Mutating a nanobody against a Lipomyces PIH1 domain protein

The target is a PIH1 N-terminal domain-containing protein from Lipomyces.

Target sequence: MLNEGEYSLVPSSGFVVKTALEVPMTDPPASAGTKVFLNICYNKRVPEAPGGFEKIEEAIMRDDWAIPVIVSSAREDTDKAGSKCLVYDCCANTKILQYALRDSNVRLVLIESCLEVAEHHAGTVFSRGILSTTTAYS

Starting nanobody, numbered sequentially along the chain: QVQLQESGGGLVQAGGSLRLSCAASGSTLSIYRVGWYRQAPGKQRELVAVINRRVPGYADSVKGRFTISRDNAKNTVYLQMDSLRPEDTAVYYCNAEDFFGSREEYWGQGTQVTVSS

Predicted structure:
Amino acid sequence: MLNEGEYSLVPSSGFVVKTALEVPMTDPPASAGTKVFLNICYNKRVPEAPGGFEKIEEAIMRDDWAIPVIVSSAREDTDKAGSKCLVYDCCANTKILQYALRDSNVRLVLIESCLEVAEHHAGTVFSRGILSTTTAYS
Amino acid sequence: QVQLQESGGGLVQAGGSLRLSCAASGSTLSIYRVGWYRQAPGKQRELVAVINRRVPGYADSVKGRFTISRDNAKNTVYLQMDSLRPEDTAVYYCNAEDFFGSREEYWGQGTQVTVSS
Repeated sequence: MLNEGEYSLVPSSGFVVKTALEVPMTDPPASAGTKVFLNICYNKRVPEAPGGFEKIEEAIMRDDWAIPVIVSSAREDTDKAGSKCLVYDCCANTKILQYALRDSNVRLVLIESCLEVAEHHAGTVFSRGILSTTTAYS
Repeated sequence: QVQLQESGGGLVQAGGSLRLSCAASGSTLSIYRVGWYRQAPGKQRELVAVINRRVPGYADSVKGRFTISRDNAKNTVYLQMDSLRPEDTAVYYCNAEDFFGSREEYWGQGTQVTVSS
């Protein structure tokens, strides 16, 4: 039997997080409600999370987790409706994306890590209430 | 399953200060985004301050006068309101979104803030 357990690690195997600005952003200027897209992908050169993911639920409850991610500055783009949006490119270690596709707790921690770094760059807060995702594989 | 309890509202003179608290309780308390909203009579509810784990954000109408902060040991988020004006008079609500369920949203019952001239 061929090994069919190999997971895809191709560049398009990540996912996209859609959200929006809660309050205005200054640089680049953008109003509250402007759509924000985070393209989450992977790279072997991004450090792995210390301690792995075995106790992720406990780490979440104690607020004692850190996932290394690299997040670009914002770039402006246009959504399908022709409205201005903001895009961040996010990168995490290849191994974390495999876990995030299979374990919702790891996926949520990965998403939150990317949001927090992007929010730090933006100097404002993104919505979690309208947050949605699109996986590259399903 | 998560319940929010606001406190700290009351009557205060213009130029004064109040500190609102939003305490969270329940069986699961992994909440990373908390917002304070207010609604004056005849007005739409509006977001005035919001905080994730580290970054605060403010509406322009309160920036420089209000400060949002959190104390994770107490599962409580605070809104320090300084230099209060009569136009800050409203019912203030806290709102929290569960970290594990982006579609689970919790609201407090609200606390009245009245600023007299």

Every structure and effect below is a computational prediction, and none has been confirmed by experiment.

Design 1. V50W and R53Q change CDR2, and E97D changes CDR3. The binder's Val50 rests on target Val125, its Arg53 lies against target Trp65 and forms salt bridges with Asp63 and Glu116, and its Glu97 grazes target Arg128 and Gly129. The predicted effect on binding is strongly negative, so the starting nanobody remains the baseline. No reliable bound structure emerges. Lost charge pairing and extra bulk are both plausible causes, but the mutations cannot be separated.

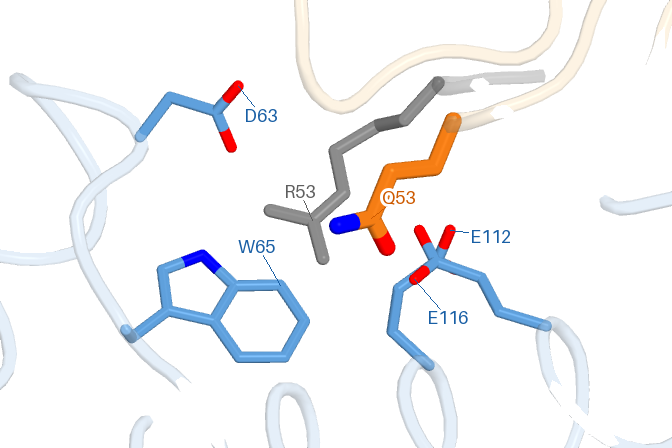
R53Q laid onto the baseline pose near target Asp63, Trp65, Glu112 and Glu116, with the old side chain gray, the new one orange and target residues blue. Each close-up shows one of several predicted models, with close polar atoms joined by dashes; the description keeps to bonds found in a majority of the models.

Design 2. R53W and E97L replace the same salt-bridging arginine and the glutamate near target Arg128. Predicted binding strength shrinks sharply, and both mutations are dropped. The nanobody shifts, putting its Trp53 on target Glu112 and its Leu97 on target Arg128. It picks up a few other contacts, but loses a hydrogen bond to target Glu119 and brings its own Arg33 near the like charge of target Arg128. Hydrophobic contact seems a poor substitute for the original polar pairing.

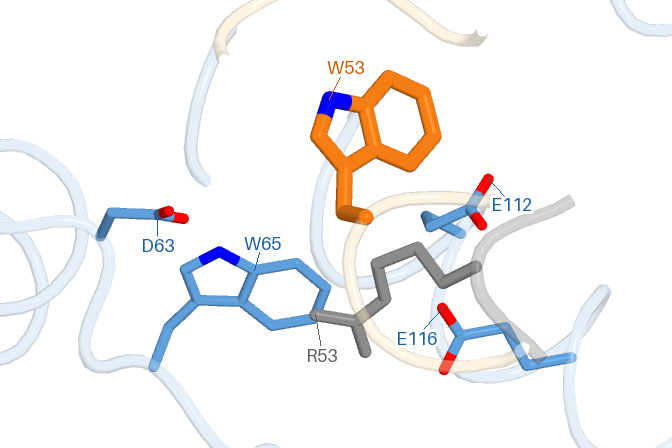
R53W with target Asp63, Trp65, Glu112 and Glu116.

Design 3. L29N changes a CDR1 leucine that has no consistent target partner. Set against the baseline, its predicted binding is inferior, so leucine stays. Binder Asn29 meets target Met61 and binder Tyr32 gains hydrogen bonds to target Glu112 and Glu116, while binder Arg53 stops packing against Glu116. A polar amide may be a poor neighbor for methionine, and new hydrogen bonds need not add up to a gain.

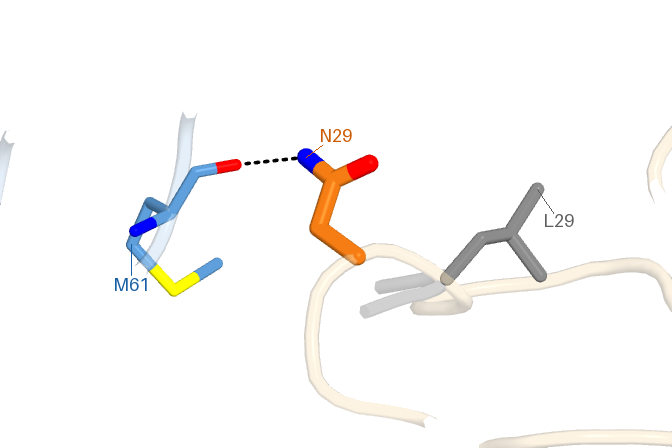
L29N beside target Met61, with the old binder laid onto the new pose.

Design 4. R53N, G57I and A59Y all fall in CDR2. Binder Arg53 pairs with target Asp63 and Glu116, while binder Gly57 and Ala59 brush target Val23, the glycine also skimming Val125. The prediction marks this as probably a much worse binder, and the baseline holds. The complex is too uncertain to read contacts from. Asparagine lacks arginine's reach and charge, though either enlarged residue could also be responsible.

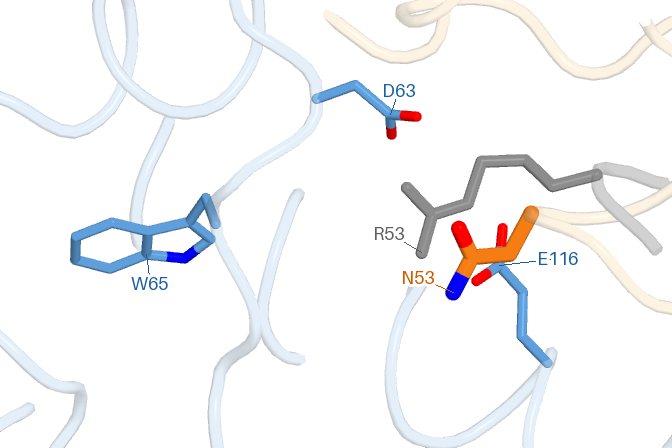
R53N with target Asp63, Trp65 and Glu116.

Design 5. S30G removes a CDR1 side chain that makes no lasting contact with the target. Predicted affinity climbs, and this becomes the baseline. Gly30 has no stable partner either, but binder Phe99 in CDR3 gains packing against target Arg128. Local contacts do not explain the gain. Glycine allows backbone angles that serine disfavors, so it may let CDR1 settle differently.

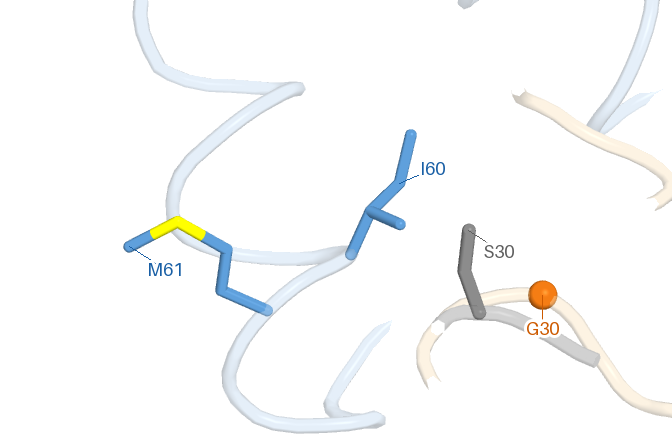
S30G with target Ile60 and Met61.

Design 6. L29I and R53K each keep the class of side chain. In the current baseline, binder Leu29 lies against target Ile60 and Met61, and binder Arg53 still engages Asp63, Trp65 and Glu116 on the target. On this prediction, the pair would make binding much weaker, so neither is kept. Binder Ile29 only grazes Met61, and Lys53 touches Glu116 with neither salt bridge intact. Arginine's broad, flat guanidinium may span the acids in a way lysine cannot, although the poorer packing at 29 could matter too.

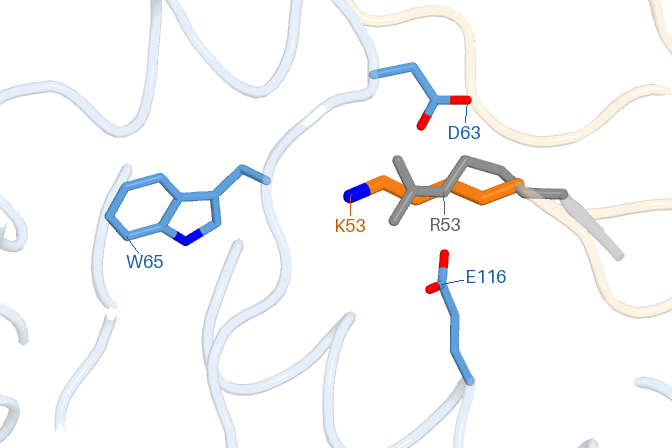
R53K with target Asp63, Trp65 and Glu116.

Design 7. L29W and G57I enlarge the leucine on target Ile60 and Met61 and the glycine that skims target Val23, Thr124 and Val125. The computed effect on binding is strongly negative, and the baseline is unchanged. The nanobody finds no convincing placement. Crowding at either site could account for that.

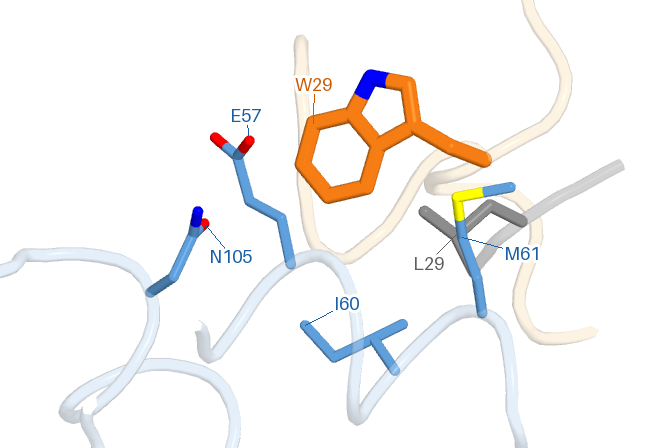
L29W with target Glu57, Ile60, Met61 and Asn105.

Design 8. G57R alone changes that CDR2 glycine beside target Val23, Thr124 and Val125. Modelled binding strength falls steeply, so glycine stays. There is no dependable complex to inspect. Every design with isoleucine or arginine here has fared badly, which suggests that the site has little room or needs glycine's backbone freedom.

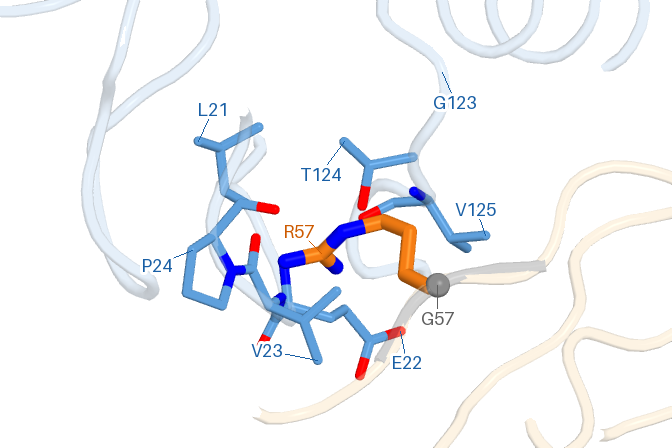
G57R laid onto the baseline pose, near target Val23, Thr124, Val125 and their neighbors.

Design 9. L29K comes with F99W and R103W in CDR3. Binder Leu29 contacts target Ile60 and Met61, Phe99 sits against target Leu108, Ile111, Glu112 and Arg128, and Arg103 hydrogen bonds to the backbone of target Arg128 and Leu131. Predicted binding is far inferior to the baseline's, and all three are discarded. Lys29 hardly reaches Met61, Trp99 contacts Leu108, Arg128 and Leu131, and Trp103 has no regular partner. Lost hydrophobic packing and lost backbone bonds may both contribute.

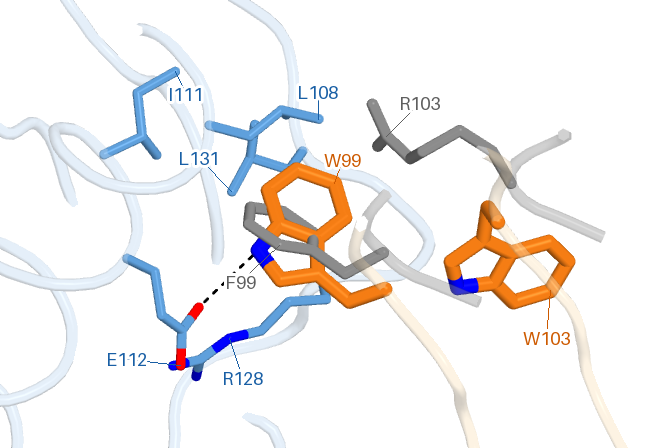
F99W and R103W with target Leu108, Ile111, Glu112, Arg128 and Leu131.

Design 10. L29F and N52T replace the leucine on target Ile60 and Met61 and a CDR2 asparagine that hydrogen bonds to target Glu119. The prediction points to a better binder, and both mutations enter the baseline. Phe29 rests on target Ile60 and Thr52 on target Val125. Binder Arg54 gains contact with target Glu116, while binder Val50 and Val55 lose target Val23 and Thr124, respectively. The aromatic ring and threonine's methyl group plausibly suit their nonpolar partners, but neither can be credited alone.

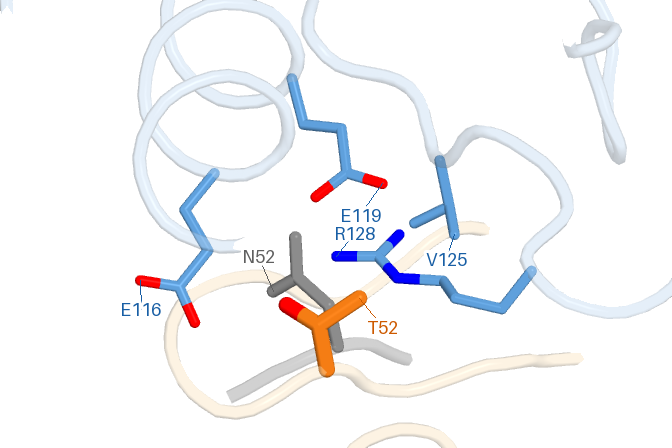
N52T with target Glu116, Glu119, Val125 and Arg128.

Design 11. R33I, V55P and F99H change one residue in each CDR. Binder Arg33 forms a salt bridge with target Glu22, Val55 touches target His120, and Phe99 contacts target Leu108, Glu112 and Arg128. Expected affinity drops a long way, and the baseline stands. No trustworthy arrangement is predicted. The design removes a charge pair, constrains the CDR2 backbone and makes a packing ring more polar, any of which could be costly.

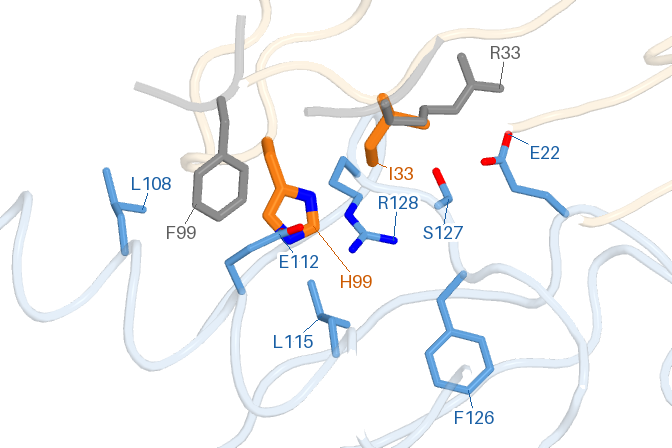
F99H and R33I laid onto the baseline pose, near target residues including Glu22, Leu108, Glu112 and Arg128.

Design 12. F99I changes only the CDR3 ring that lies across target Leu108, Glu112 and Arg128. On this prediction, it would make binding weaker, so phenylalanine is retained. Ile99 keeps only Glu112, and binder Arg103 loses its hydrogen bond to the backbone of target Arg128. The shorter, branched side chain probably cannot span the patch, so being hydrophobic is not enough.

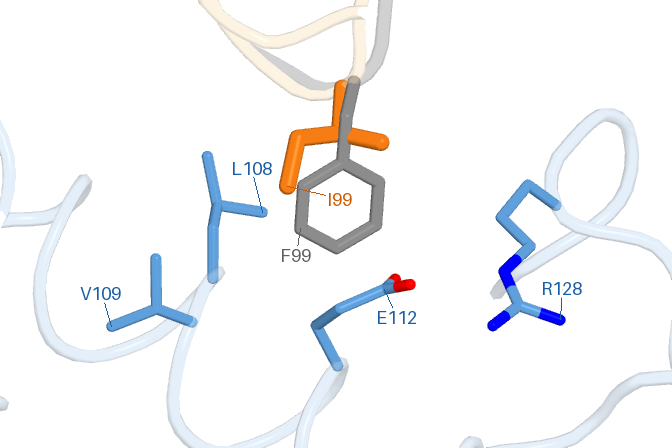
F99I with target Leu108, Val109, Glu112 and Arg128.

Design 13. T52K, R54K and E97Q are made together. Binder Thr52 leans on target Val125, Arg54 leans on target Glu116, and Glu97 now hydrogen bonds to the backbone of target Gly129. The predicted effect is strongly negative, and none is carried forward. The binding geometry is unresolved. Lysine may be too long for position 52, but the other two mutations cloud that reading.

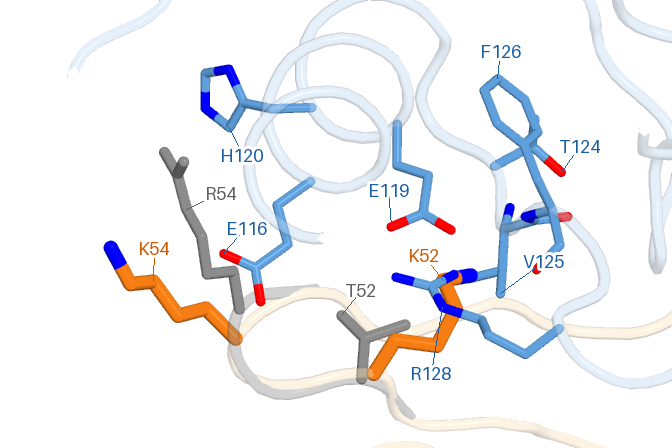
R54K and T52K laid onto the baseline pose, near target residues including Glu116, Glu119, His120 and Val125.

Design 14. R33L and P56L replace the CDR1 arginine paired with target Glu22 and a CDR2 proline at the edge of target Val125. Computed binding strength shrinks greatly, leaving the baseline in place. No credible complex forms in the model. Both designs lacking Arg33 fare badly, consistent with a useful salt bridge, but both also add or remove a CDR2 proline.

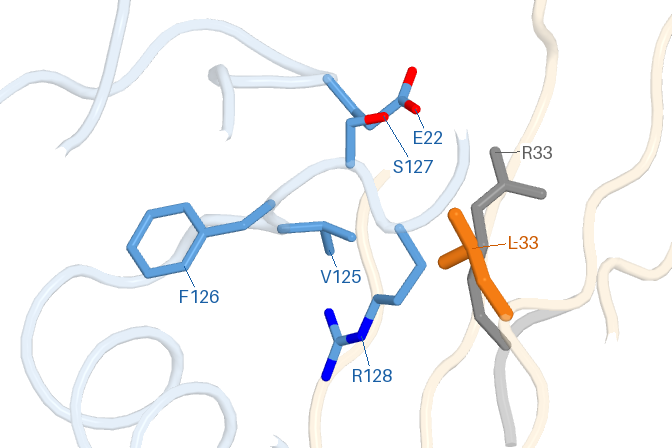
R33L with target Glu22, Val125, Phe126, Ser127 and Arg128.

Design 15. T52E changes just the threonine against target Val125. Compared with the baseline, predicted binding is far inferior, so threonine stays. The nanobody cannot be placed with confidence. Glutamate could be repelled by nearby target Glu119. Since the design with lysine here also did badly, the broader inference is that the site prefers a short, uncharged residue.

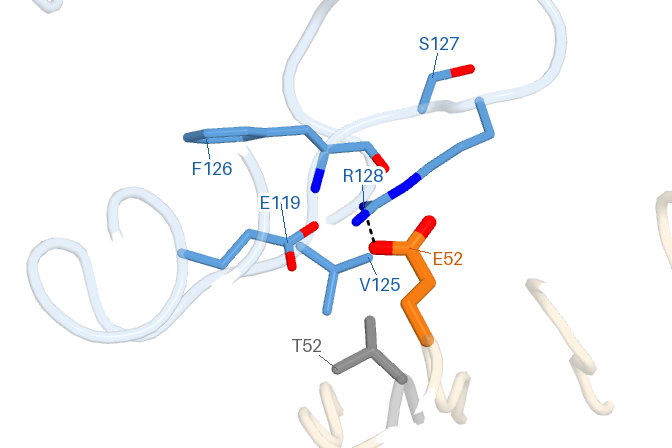
T52E with target Glu119, Val125, Phe126, Ser127 and Arg128.

Design 16. Y32V in CDR1 joins R54P and A59W in CDR2. Binder Tyr32 hydrogen bonds to target Asp63 and Trp65 and packs against Trp65 and Glu112. Binder Arg54 contacts target Glu116, and Ala59 just reaches target Val23. The prediction rates this as probably a better binder, and it becomes the baseline. Val32 keeps Glu112, Pro54 sits on target Glu116 and His120, and Trp59 covers target Val23, Pro24 and Ala32. Binder Thr52 also gains a hydrogen bond to target Glu119, and Val55 reaches target Gly123. Tryptophan on a nonpolar patch and a stiffer CDR2 could both help, though their shares are unknown.

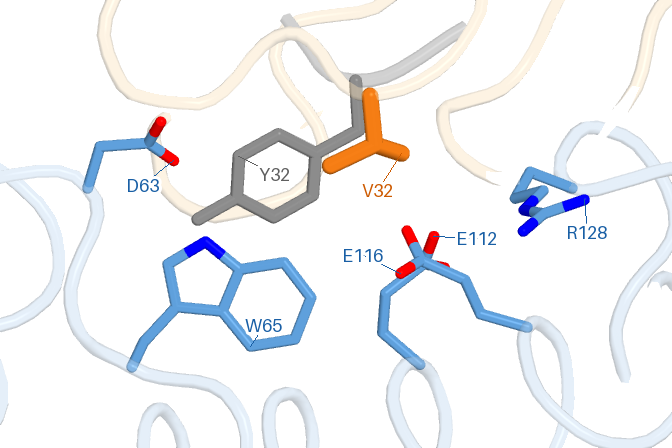
Y32V with target Asp63, Trp65, Glu112, Glu116 and Arg128.

Design 17. W59F and F100Y alter two aromatics. Binder Trp59 covers target Val23, Pro24 and Ala32, while Phe100 in CDR3 nestles among target Ile60, Trp65, Leu108, Val109 and Glu112. Predicted affinity falls sharply, and neither mutation is kept. Phe59 retains the same partners, but Tyr100 loses Trp65. Packing also disappears between binder Arg33 and target Glu22, and between binder Val55 and target Gly123. The fit may be loosening beyond the mutated sites.

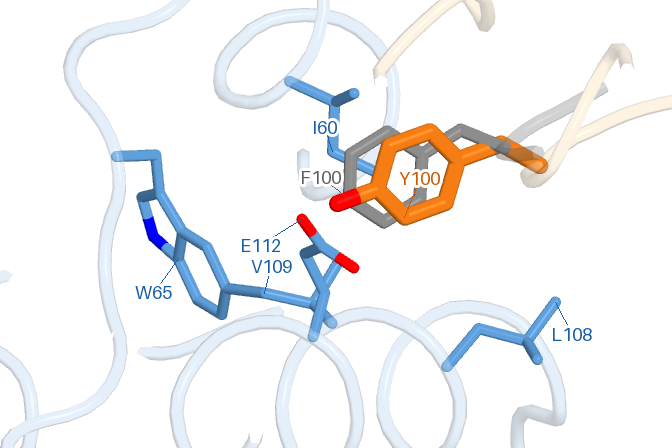
F100Y with target Ile60, Trp65, Leu108, Val109 and Glu112.

Design 18. F100Y alone adds a hydroxyl to the ring among target Ile60, Trp65, Leu108, Val109 and Glu112. On this prediction, it would make binding weaker, so phenylalanine remains. Tyr100 again loses Trp65, perhaps because the hydroxyl is awkward to bury in a mostly nonpolar pocket. The loss is smaller than in design 17, suggesting that W59F carries a cost there despite keeping its partners.

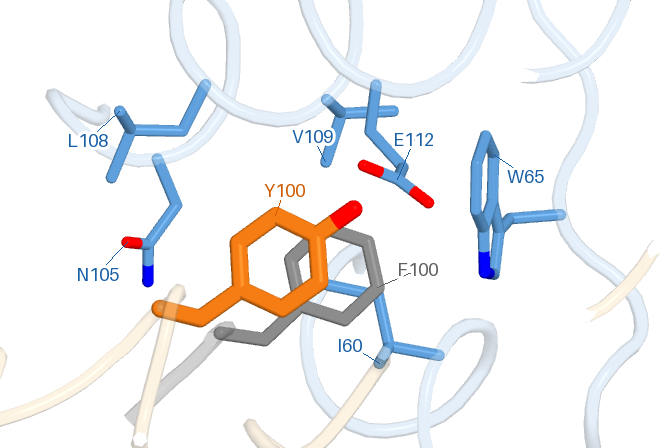
F100Y with target Ile60, Trp65, Asn105, Leu108, Val109 and Glu112.

The best overall is design 16, which carries L29F, S30G, Y32V, N52T, R54P and A59W and is predicted to bind far better than the starting nanobody, with a confidently modelled interface.

Final sequence: QVQLQESGGGLVQAGGSLRLSCAASGSTFGIVRVGWYRQAPGKQRELVAVITRPVPGYWDSVKGRFTISRDNAKNTVYLQMDSLRPEDTAVYYCNAEDFFGSREEYWGQGTQVTVSS

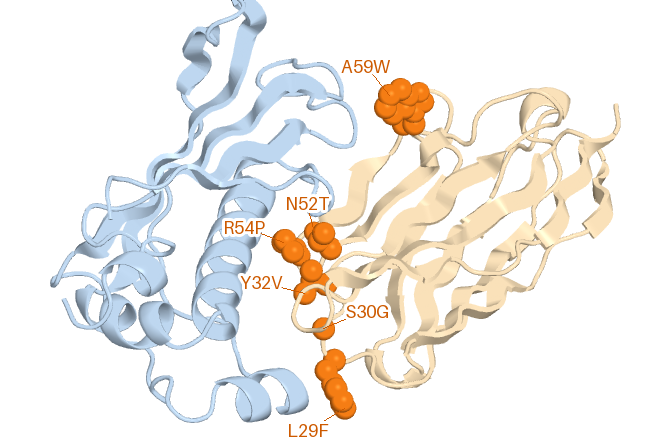
The whole final complex, with the target pale blue, the binder pale orange and side chains that differ from the start as orange spheres.

Against this target, the predictions favor aromatic rings on the nonpolar patches. Binder Phe100 fits among target Ile60, Trp65, Leu108 and Val109, and Phe99 spans target Leu108, Glu112 and Arg128, with single mutations supporting both choices. Binder Phe29 on target Ile60 and Met61, and Trp59 on target Val23, Pro24 and Ala32, extend that packing, though each arrives alongside other mutations.

They also favor arginines facing the target's acids: binder Arg33 at Glu22, and binder Arg53 at Asp63, lying along Trp65 and Glu116. That evidence comes from combined mutations, as does the case for binder Arg103 bonding to the backbone of target Arg128. Elsewhere the preferred binder residues are compact, with glycine at 30 and 57, a short neutral residue such as threonine at 52 between target Glu119 and Val125, and Val32 and Pro54 in the company of Trp59.

The predictions argue against replacing those arginines, putting long charged residues at 52, adding bulk at 57, placing polar side chains at 29 or 100, or trading the ring at 99 for isoleucine.